Substitutions in an antibody Fv designed against a 4Fe-4S domain-containing protein

The target, from a Candidatus Bathyarchaeota archaeon (residues unprefixed): MSGSVEGFRVEISRGRCLKDPTKVMIEAFYPEGFGDSVEMLALILPPLKARYSRQNRCTTIINEGRLIGVYSDGRILFCAKDMDEIRSILKYVRNLLEEASRLVREKGPPRVEDVEAYGRISVFKLYDYLPKTNCGLCGYSTCIAFATKVLQGEAKLKDCSLLSIYEWKHLVIKLEKDFNTTILKSLGWFA

The starting Fv (heavy chain H:, light chain L:, each numbered sequentially): VH: EVQLVESGGGLVQPGGSLRLSCSASGFILYYNLIHWVRQVPGKGLVWISFTLAVPDKTAYADSVRGRFIISRDNAKNTLYLEMNNLRGEDTAVYYCARMEDGRSDWGQGTLVTVSS VL: DIQLTQSPDSLAVSLGERATINCKSSQSLALEEVGVNFLNWYQQRPGQPPRLLIHWASRRASGVPDRFSGSGFGTDFTLTITSLQAEDVAIYYCQQSKKPSKTFGQGTKLEIK

Co-folded model of the target and the binder:
Amino acid sequence: MSGSVEGFRVEISRGRCLKDPTKVMIEAFYPEGFGDSVEMLALILPPLKARYSRQNRCTTIINEGRLIGVYSDGRILFCAKDMDEIRSILKYVRNLLEEASRLVREKGPPRVEDVEAYGRISVFKLYDYLPKTNCGLCGYSTCIAFATKVLQGEAKLKDCSLLSIYEWKHLVIKLEKDFNTTILKSLGWFA
Amino acid sequence: EVQLVESGGGLVQPGGSLRLSCSASGFILYYNLIHWVRQVPGKGLVWISFTLAVPDKTAYADSVRGRFIISRDNAKNTLYLEMNNLRGEDTAVYYCARMEDGRSDWGQGTLVTVSS
Amino acid sequence: DIQLTQSPDSLAVSLGERATINCKSSQSLALEEVGVNFLNWYQQRPGQPPRLLIHWASRRASGVPDRFSGSGFGTDFTLTITSLQAEDVAIYYCQQSKKPSKTFGQGTKLEIK
């Protein structure tokens, strides 16, 4: 089956949906491709919810338990069971690609090494920028649990209110030195 | 150089009261979760309370709730444990501690003896 | 509340041999996303405050000799002391750090046989 949905040409792919056999693999296609917006997708999403592969030139997104492949050549691959799910996923991806494209125009294409470093950031790496007091001010009983939630996009880095206090200013200086503003925004530092 | 120093232990009669102090150097108590832990001589370690100033959260083990009260003097970087209606089973060495990931800081403890 | 039960209550081990101490938690201590378990081990020599040996089940604290190691996941944890030394005579406690109310096990007394 093929057709146009949310501005993409949609077909049933040859692939199989091993995790849910009631679904079929869908391939959506945009002929002009997505170019550098694919790398930018990985920077604007939480690191545990998106990963860029240089080899495949693809950002894989995890959204509501779904895996969605977004390729620089214009392909979008995912599993869906009906047209409502197809439309929902494609609207979500289109909105992200519009934001990513806007950022590429404003800031230029991202450096691939920065995209790869962000995608490989570990919970322990982020934890190193936290006070390690386990004070609970952020709503989590340990700093390592908070770091995990930030990387999952379930908490904002600024929720650690101790980081706004002079005693921990050195951690903030290191954080702002090691990460660019797009990454810091994605971690919830600014808003 | 992080240090915690407990003081104020001593002999007290059942039903009496005593105030322990926990003074810190090398860090600011106000921003840290601080615990009180006690140990009956010859027995194991028993957690009895923690306190956190921001947000203001203090919790007590059931065995001391309503009888023990934590207060603080931030200018002195000092916590207090006010122990009321003391019983024989409150006889113990009392420690204050900061327990961070991969590091803990304990004082030497102060002995409280509740005896007639 | 999270309760911790240690076994054995005491043991005697010859110098240079291996000692094994177990701790069981009433609740899972795992943060499964990263493989961290919120279980610590403390050593307490007579007349001294507790000393942190192992944090997050398996990580040695600074200055702790290699002969101390920890393992376990979820609810079951083990402290192992290899090549036992005379200075290892102490009481050993497991302690949960998942919640701010830091519960301890009842302790295990280690003696030289």

All structures and binding effects described here are computed, not measured.

The first mutant combines H:I28->Y and L:F38->W. H:I28 only grazes E167, while L:F38 rests against T142 and I144. Computed against the starting design, the pair is strongly negative for binding and is dropped. No reliable pose emerges. Either larger side chain could crowd the interface.

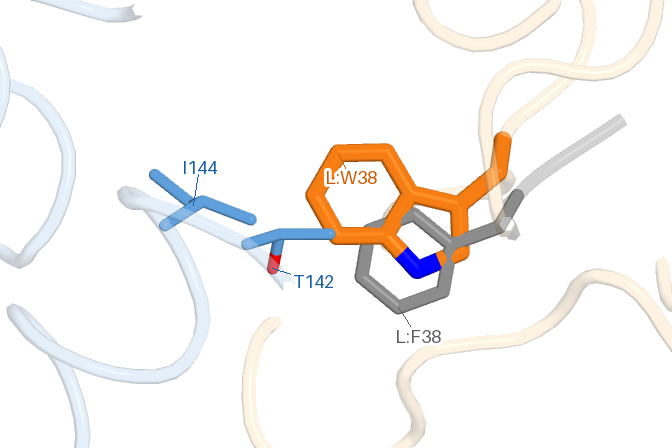
L:F38->W beside T142 and I144, with the old side chain gray, the new one orange and target residues blue. In every panel, a dashed line is a polar contact in that particular model; the text follows the consensus of the predictions, so the two can differ.

H:E100->M and L:K98->A replace peripheral charges: H:E100 brushes K132, and L:K98 brushes S141 and T142. By the model's reckoning, this mutant binds more strongly than the starting design and becomes the best design so far. H:M100 lies loosely near P131 and K132, and L:A98 keeps the same faint contacts. These explain little, though removing poorly paired charges may lower the cost of shedding water.

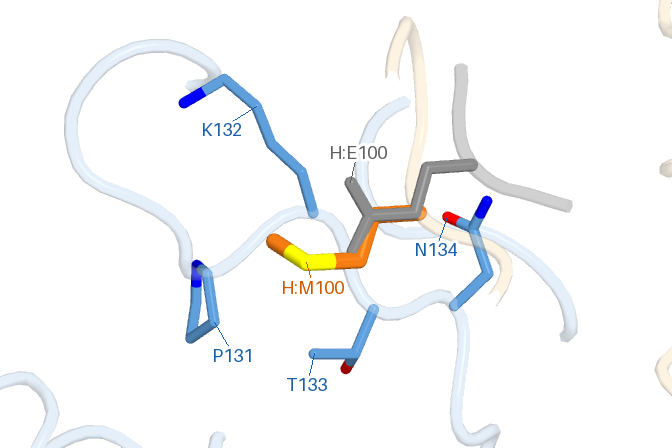
H:E100->M with P131, K132, T133 and N134.

Next come H:Y31->S and H:L52->K. H:Y31 lies against I165, E167 and W168, and H:L52 against C135 and L137. Built from the best design so far, the mutant is predicted to bind neither more strongly nor more weakly, and is set aside. H:S31 hydrogen-bonds to E167, but H:K52 only skims C135 and G136, and H:N32 loses its bond to E167. Gains and losses may cancel.

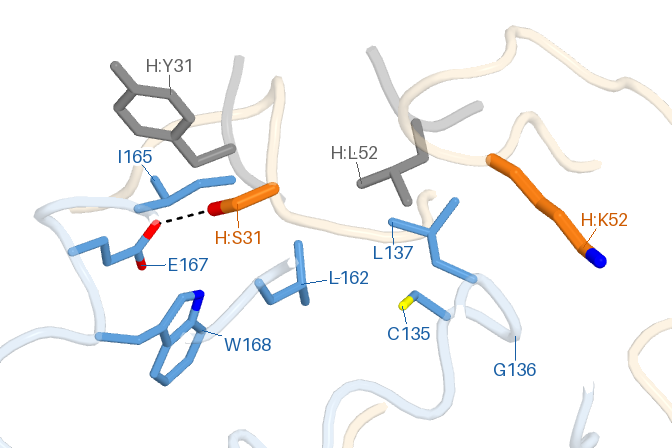
H:Y31->S and H:L52->K near C135, L137, I165, E167 and W168.

H:L33->V and L:L31->V shorten leucines that touch C135 and the helical I144 and A145, respectively. The computed result is a large loss in affinity, and neither is kept. The model cannot place the binder with confidence. Valine, shorter and branched next to the backbone, may fail to reach one or both surfaces.

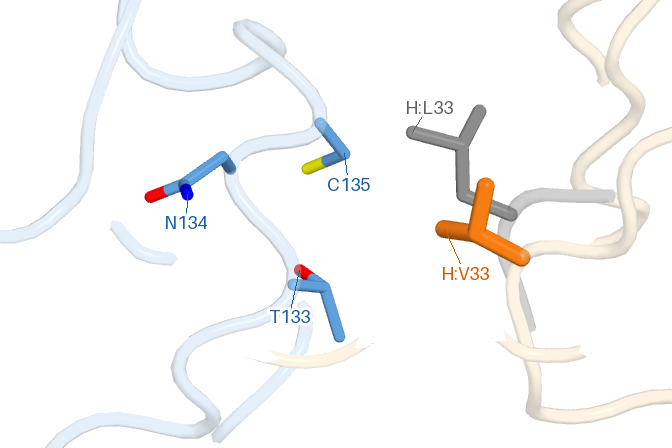
H:L33->V with T133, N134 and C135.

The next mutant carries H:M100->G, L:F38->L and L:R59->Y. L:F38 covers T142 and I144, whereas H:M100 lightly touches P131 and K132, and L:R59 grazes F124. Against the best design so far, the set computes as strongly negative for binding and is discarded. No dependable pose results. Glycine might loosen CDR-H3, but the three effects cannot be separated.

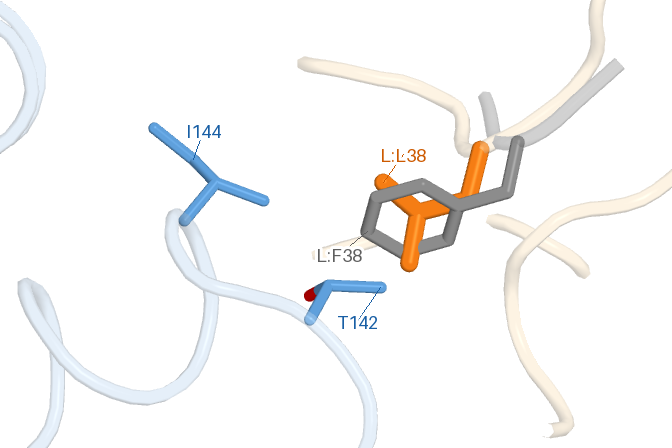
L:F38->L with T142 and I144.

H:V54->M, H:D101->I and L:R59->L are tested together. H:V54 contacts I165, and L:R59 skims F124. H:D101, in CDR-H3, lies against Y127, hydrogen-bonds to Y127 and N134, and makes a backbone bond with K132. The model rates this mutant a far weaker binder, so it is dropped. Its pose is uncertain. Isoleucine cannot supply the carboxylate's hydrogen bonds, a plausible but unisolated cause.

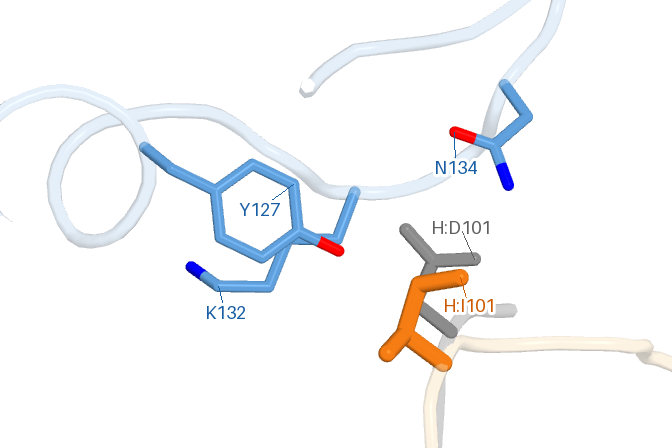
H:D101->I with Y127, K132 and N134.

H:N32->L replaces a hydrogen-bond partner of E167, and L:L31->A trims the side chain resting on I144 and A145. Relative to the best design so far, this is predicted to be the weaker binder and is not retained. H:L32 meets E167 without bonding, and L:A31 makes no lasting contact. A nonpolar group beside the carboxylate and an uncovered helix patch probably both cost something.

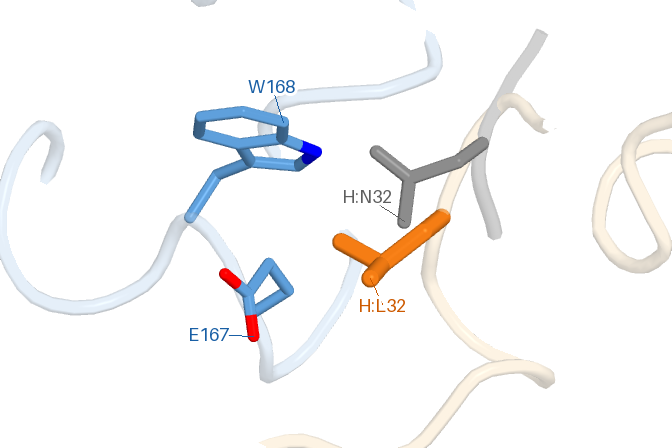
H:N32->L with E167 and W168.

Another mutant combines H:D101->Y, L:W56->Y and L:P100->S. H:D101 bonds to Y127, K132 and N134, L:W56 spans F124, Y127 and I144, and L:P100 brushes S141. The prediction is a large loss in affinity, and all are discarded. No trustworthy pose is found. Losing the aspartate is again a suspect, as are the smaller ring at L:56 and the removal of a loop-stiffening proline.

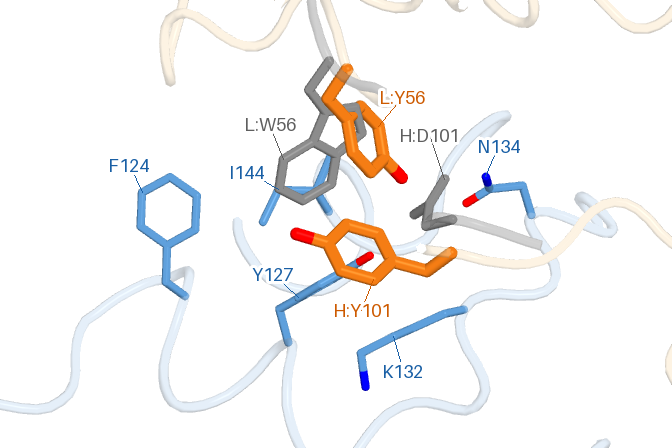
H:D101->Y and L:W56->Y laid onto the earlier design's pose, with F124, Y127, K132, N134 and I144.

H:I28->N, H:P55->F and L:K102->R follow. H:P55, in CDR-H2, sits against L137, while H:I28 and L:K102 only graze E167 and N134, respectively. Computed against the best design so far, the set is positive for binding and is carried forward. H:F55 extends across L137, S161, L162 and I165, while the other new residues remain marginal. Covering this largely hydrophobic patch is the likeliest explanation, although the phenylalanine is not tested alone.

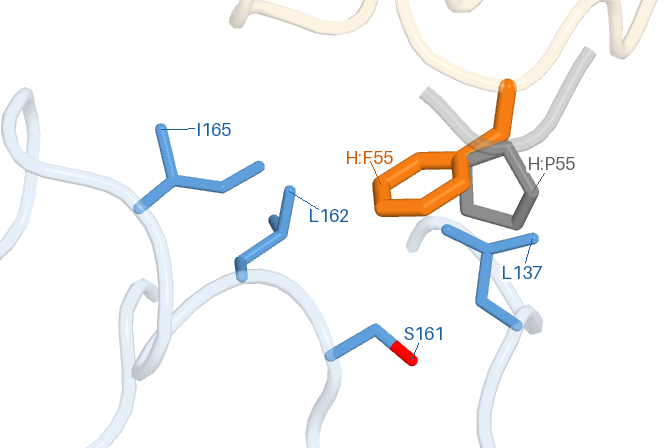
H:P55->F with L137, S161, L162 and I165.

L:L31->F, L:V34->I and L:F38->E all fall in CDR-L1. L:L31 touches I144 and A145, L:V34 touches V123 and F124, and L:F38 touches T142 and I144. By the model's reckoning, the mutant binds about as well as the best design so far, which stands. L:F31 additionally reaches T148, L:I34 trades F124 for I144, and L:E38 keeps only T142. L:E33 gains a salt bridge with K149. A ring at L:38 thus seems dispensable here, perhaps because its larger neighbors cover I144.

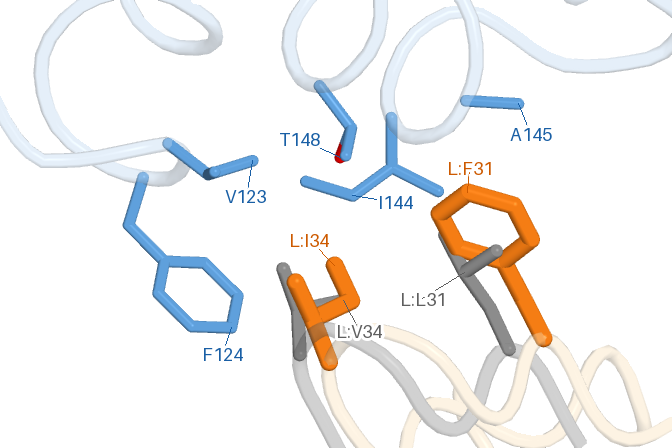
L:V34->I and L:L31->F with V123, F124, I144, A145 and T148.

The next substitutions are H:Y31->S, H:L33->W and L:V34->L. H:Y31 contacts I165 and E167, H:L33 skims T133, N134 and C135, and L:V34 contacts V123 and F124. The mutant is expected to be weaker than the best design so far and is dropped. H:S31 bonds to E167 and, through backbone, W168. H:W33 presses on C135, and L:L34 meets V123 and I144. However, L:L31 loses I144, L:E33 loses T148 and H:M100 loses K132, suggesting that added bulk displaces neighboring contacts.

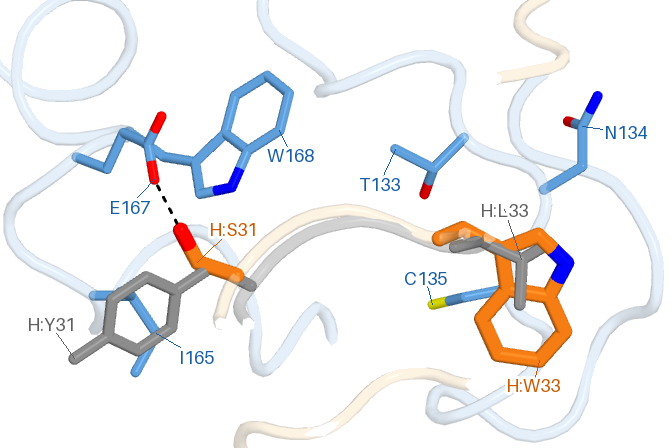
H:Y31->S and H:L33->W near T133, C135, I165, E167 and W168.

H:N32->Y, H:L33->M and H:K57->R come next. H:N32 now only brushes W168, H:L33 skims T133 through C135, and H:K57 bonds to the C135 backbone. The model predicts a gain in affinity, and the mutant becomes the best design so far. H:Y32 bonds to E167 and leans on W168, while H:M33 settles against T133 and C135. H:R57 keeps the backbone bond and contacts L137, which H:L52 releases. Long, flexible methionine may suit this loop better than valine or tryptophan, but the credit cannot be divided.

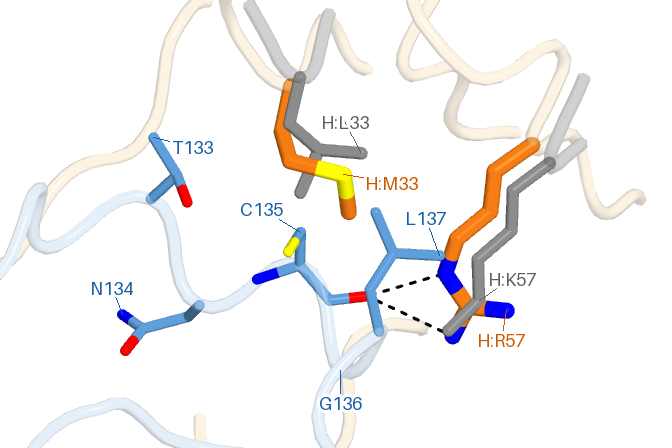
H:K57->R and H:L33->M with T133, N134, C135, G136 and L137.

H:N28->I restores the original residue where asparagine makes no lasting contact, and L:E33->L replaces a glutamate lying on T148. Computed against the best design so far, the pair is flat for binding and is not adopted. H:I28 grazes E167, and L:L33 touches T148 and Q152. Both sites probably lie too near the rim for extra hydrophobicity to matter.

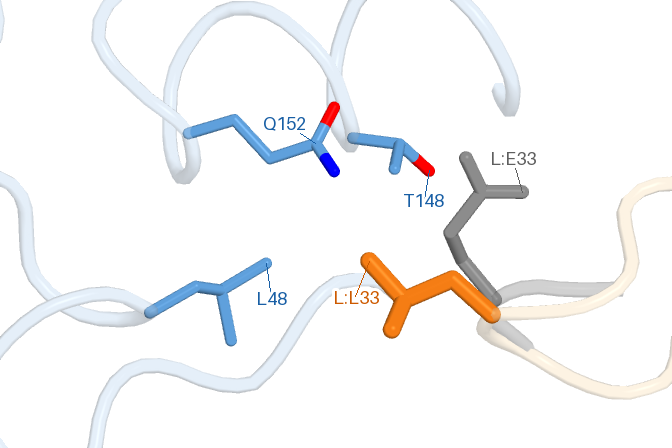
L:E33->L with target residues L48, T148 and Q152.

L:V36->P and L:P100->F replace a valine against F124 and a CDR-L3 proline grazing N134 and S141. The model judges this mutant a far weaker binder, and it is discarded. L:P36 contacts I144 instead, and L:F100 reaches C135, G136 and S141. Meanwhile L:V34 loses V123, L:E33 loses T148 and H:M33 loses T133. Adding one proline and removing another may reshape both loops, outweighing the new contacts.

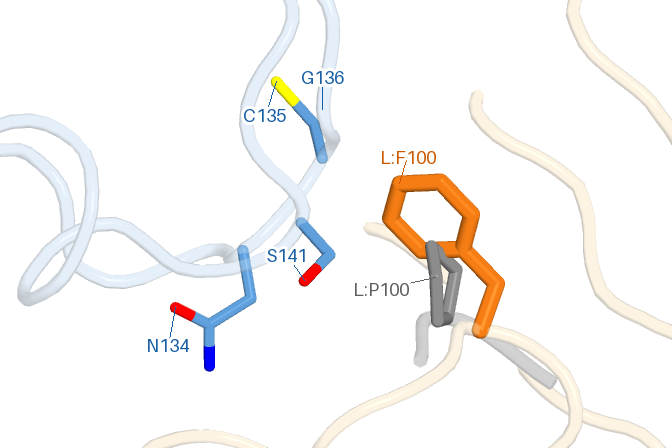
L:P100->F with N134, C135, G136 and S141.

H:F55->I and L:P100->S replace the ring spanning L137, S161, L162 and I165 and the proline near N134 and S141. Built from the best design so far, the mutant is predicted to be the weaker binder and is set aside. H:I55 retains only L137, and L:S100 has no persistent contact. The hydrogen bonds of H:Y32 and H:R57 also disappear. Reduced coverage of the hydrophobic patch probably contributes, though the lost proline may too.

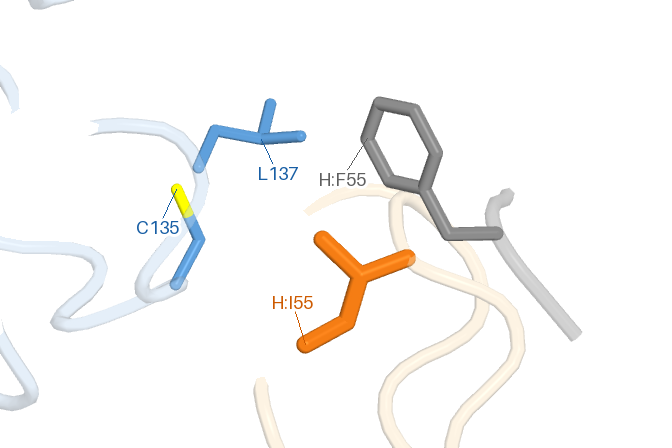
H:F55->I with C135 and L137, the old binder laid onto the new pose.

The best design overall carries H:I28->N, H:N32->Y, H:L33->M, H:P55->F, H:K57->R, H:E100->M, L:K98->A and L:K102->R. It is predicted to bind far better than the starting design, with a confidently modelled interface.

Final sequence: VH: EVQLVESGGGLVQPGGSLRLSCSASGFNLYYYMIHWVRQVPGKGLVWISFTLAVFDRTAYADSVRGRFIISRDNAKNTLYLEMNNLRGEDTAVYYCARMMDGRSDWGQGTLVTVSS VL: DIQLTQSPDSLAVSLGERATINCKSSQSLALEEVGVNFLNWYQQRPGQPPRLLIHWASRRASGVPDRFSGSGFGTDFTLTITSLQAEDVAIYYCQQSAKPSRTFGQGTKLEIK

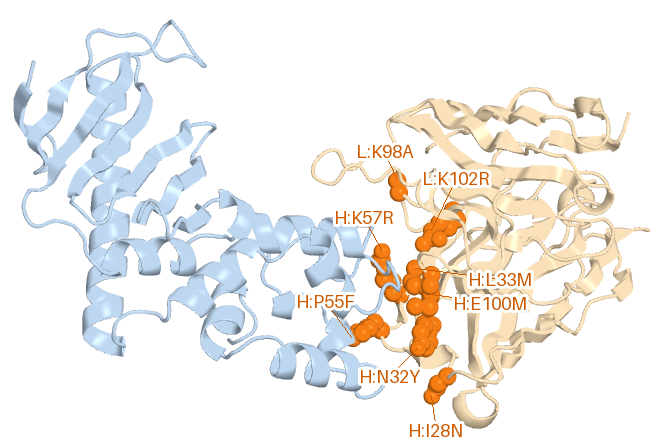
The final complex, target pale blue and binder pale orange, with side chains that differ from the start as orange spheres.

The predictions favor hydrophobic cover joined to well-placed hydrogen bonds, although every substitution is tested alongside others. On the heavy chain, they favor a large aromatic at H:55 over L137, L162 and I165, and a tyrosine at H:32 serving both E167 and W168. They also favor a flexible nonpolar residue at H:33, a long donor at H:57 for the C135 backbone, and aspartate at H:101 for Y127 and N134. On the light chain, L:W56, L:V34, L:V36 and a leucine or larger residue at L:31 cover the helical surface around V123, F124 and I144. L:38 tolerates glutamate alongside enlarged neighbors, and rim positions H:28 and L:33 appear permissive. The changes to avoid, each seen only in mutants predicted to bind more weakly, are replacing H:D101 or L:P100, shortening L:31, and placing valine or tryptophan at H:33.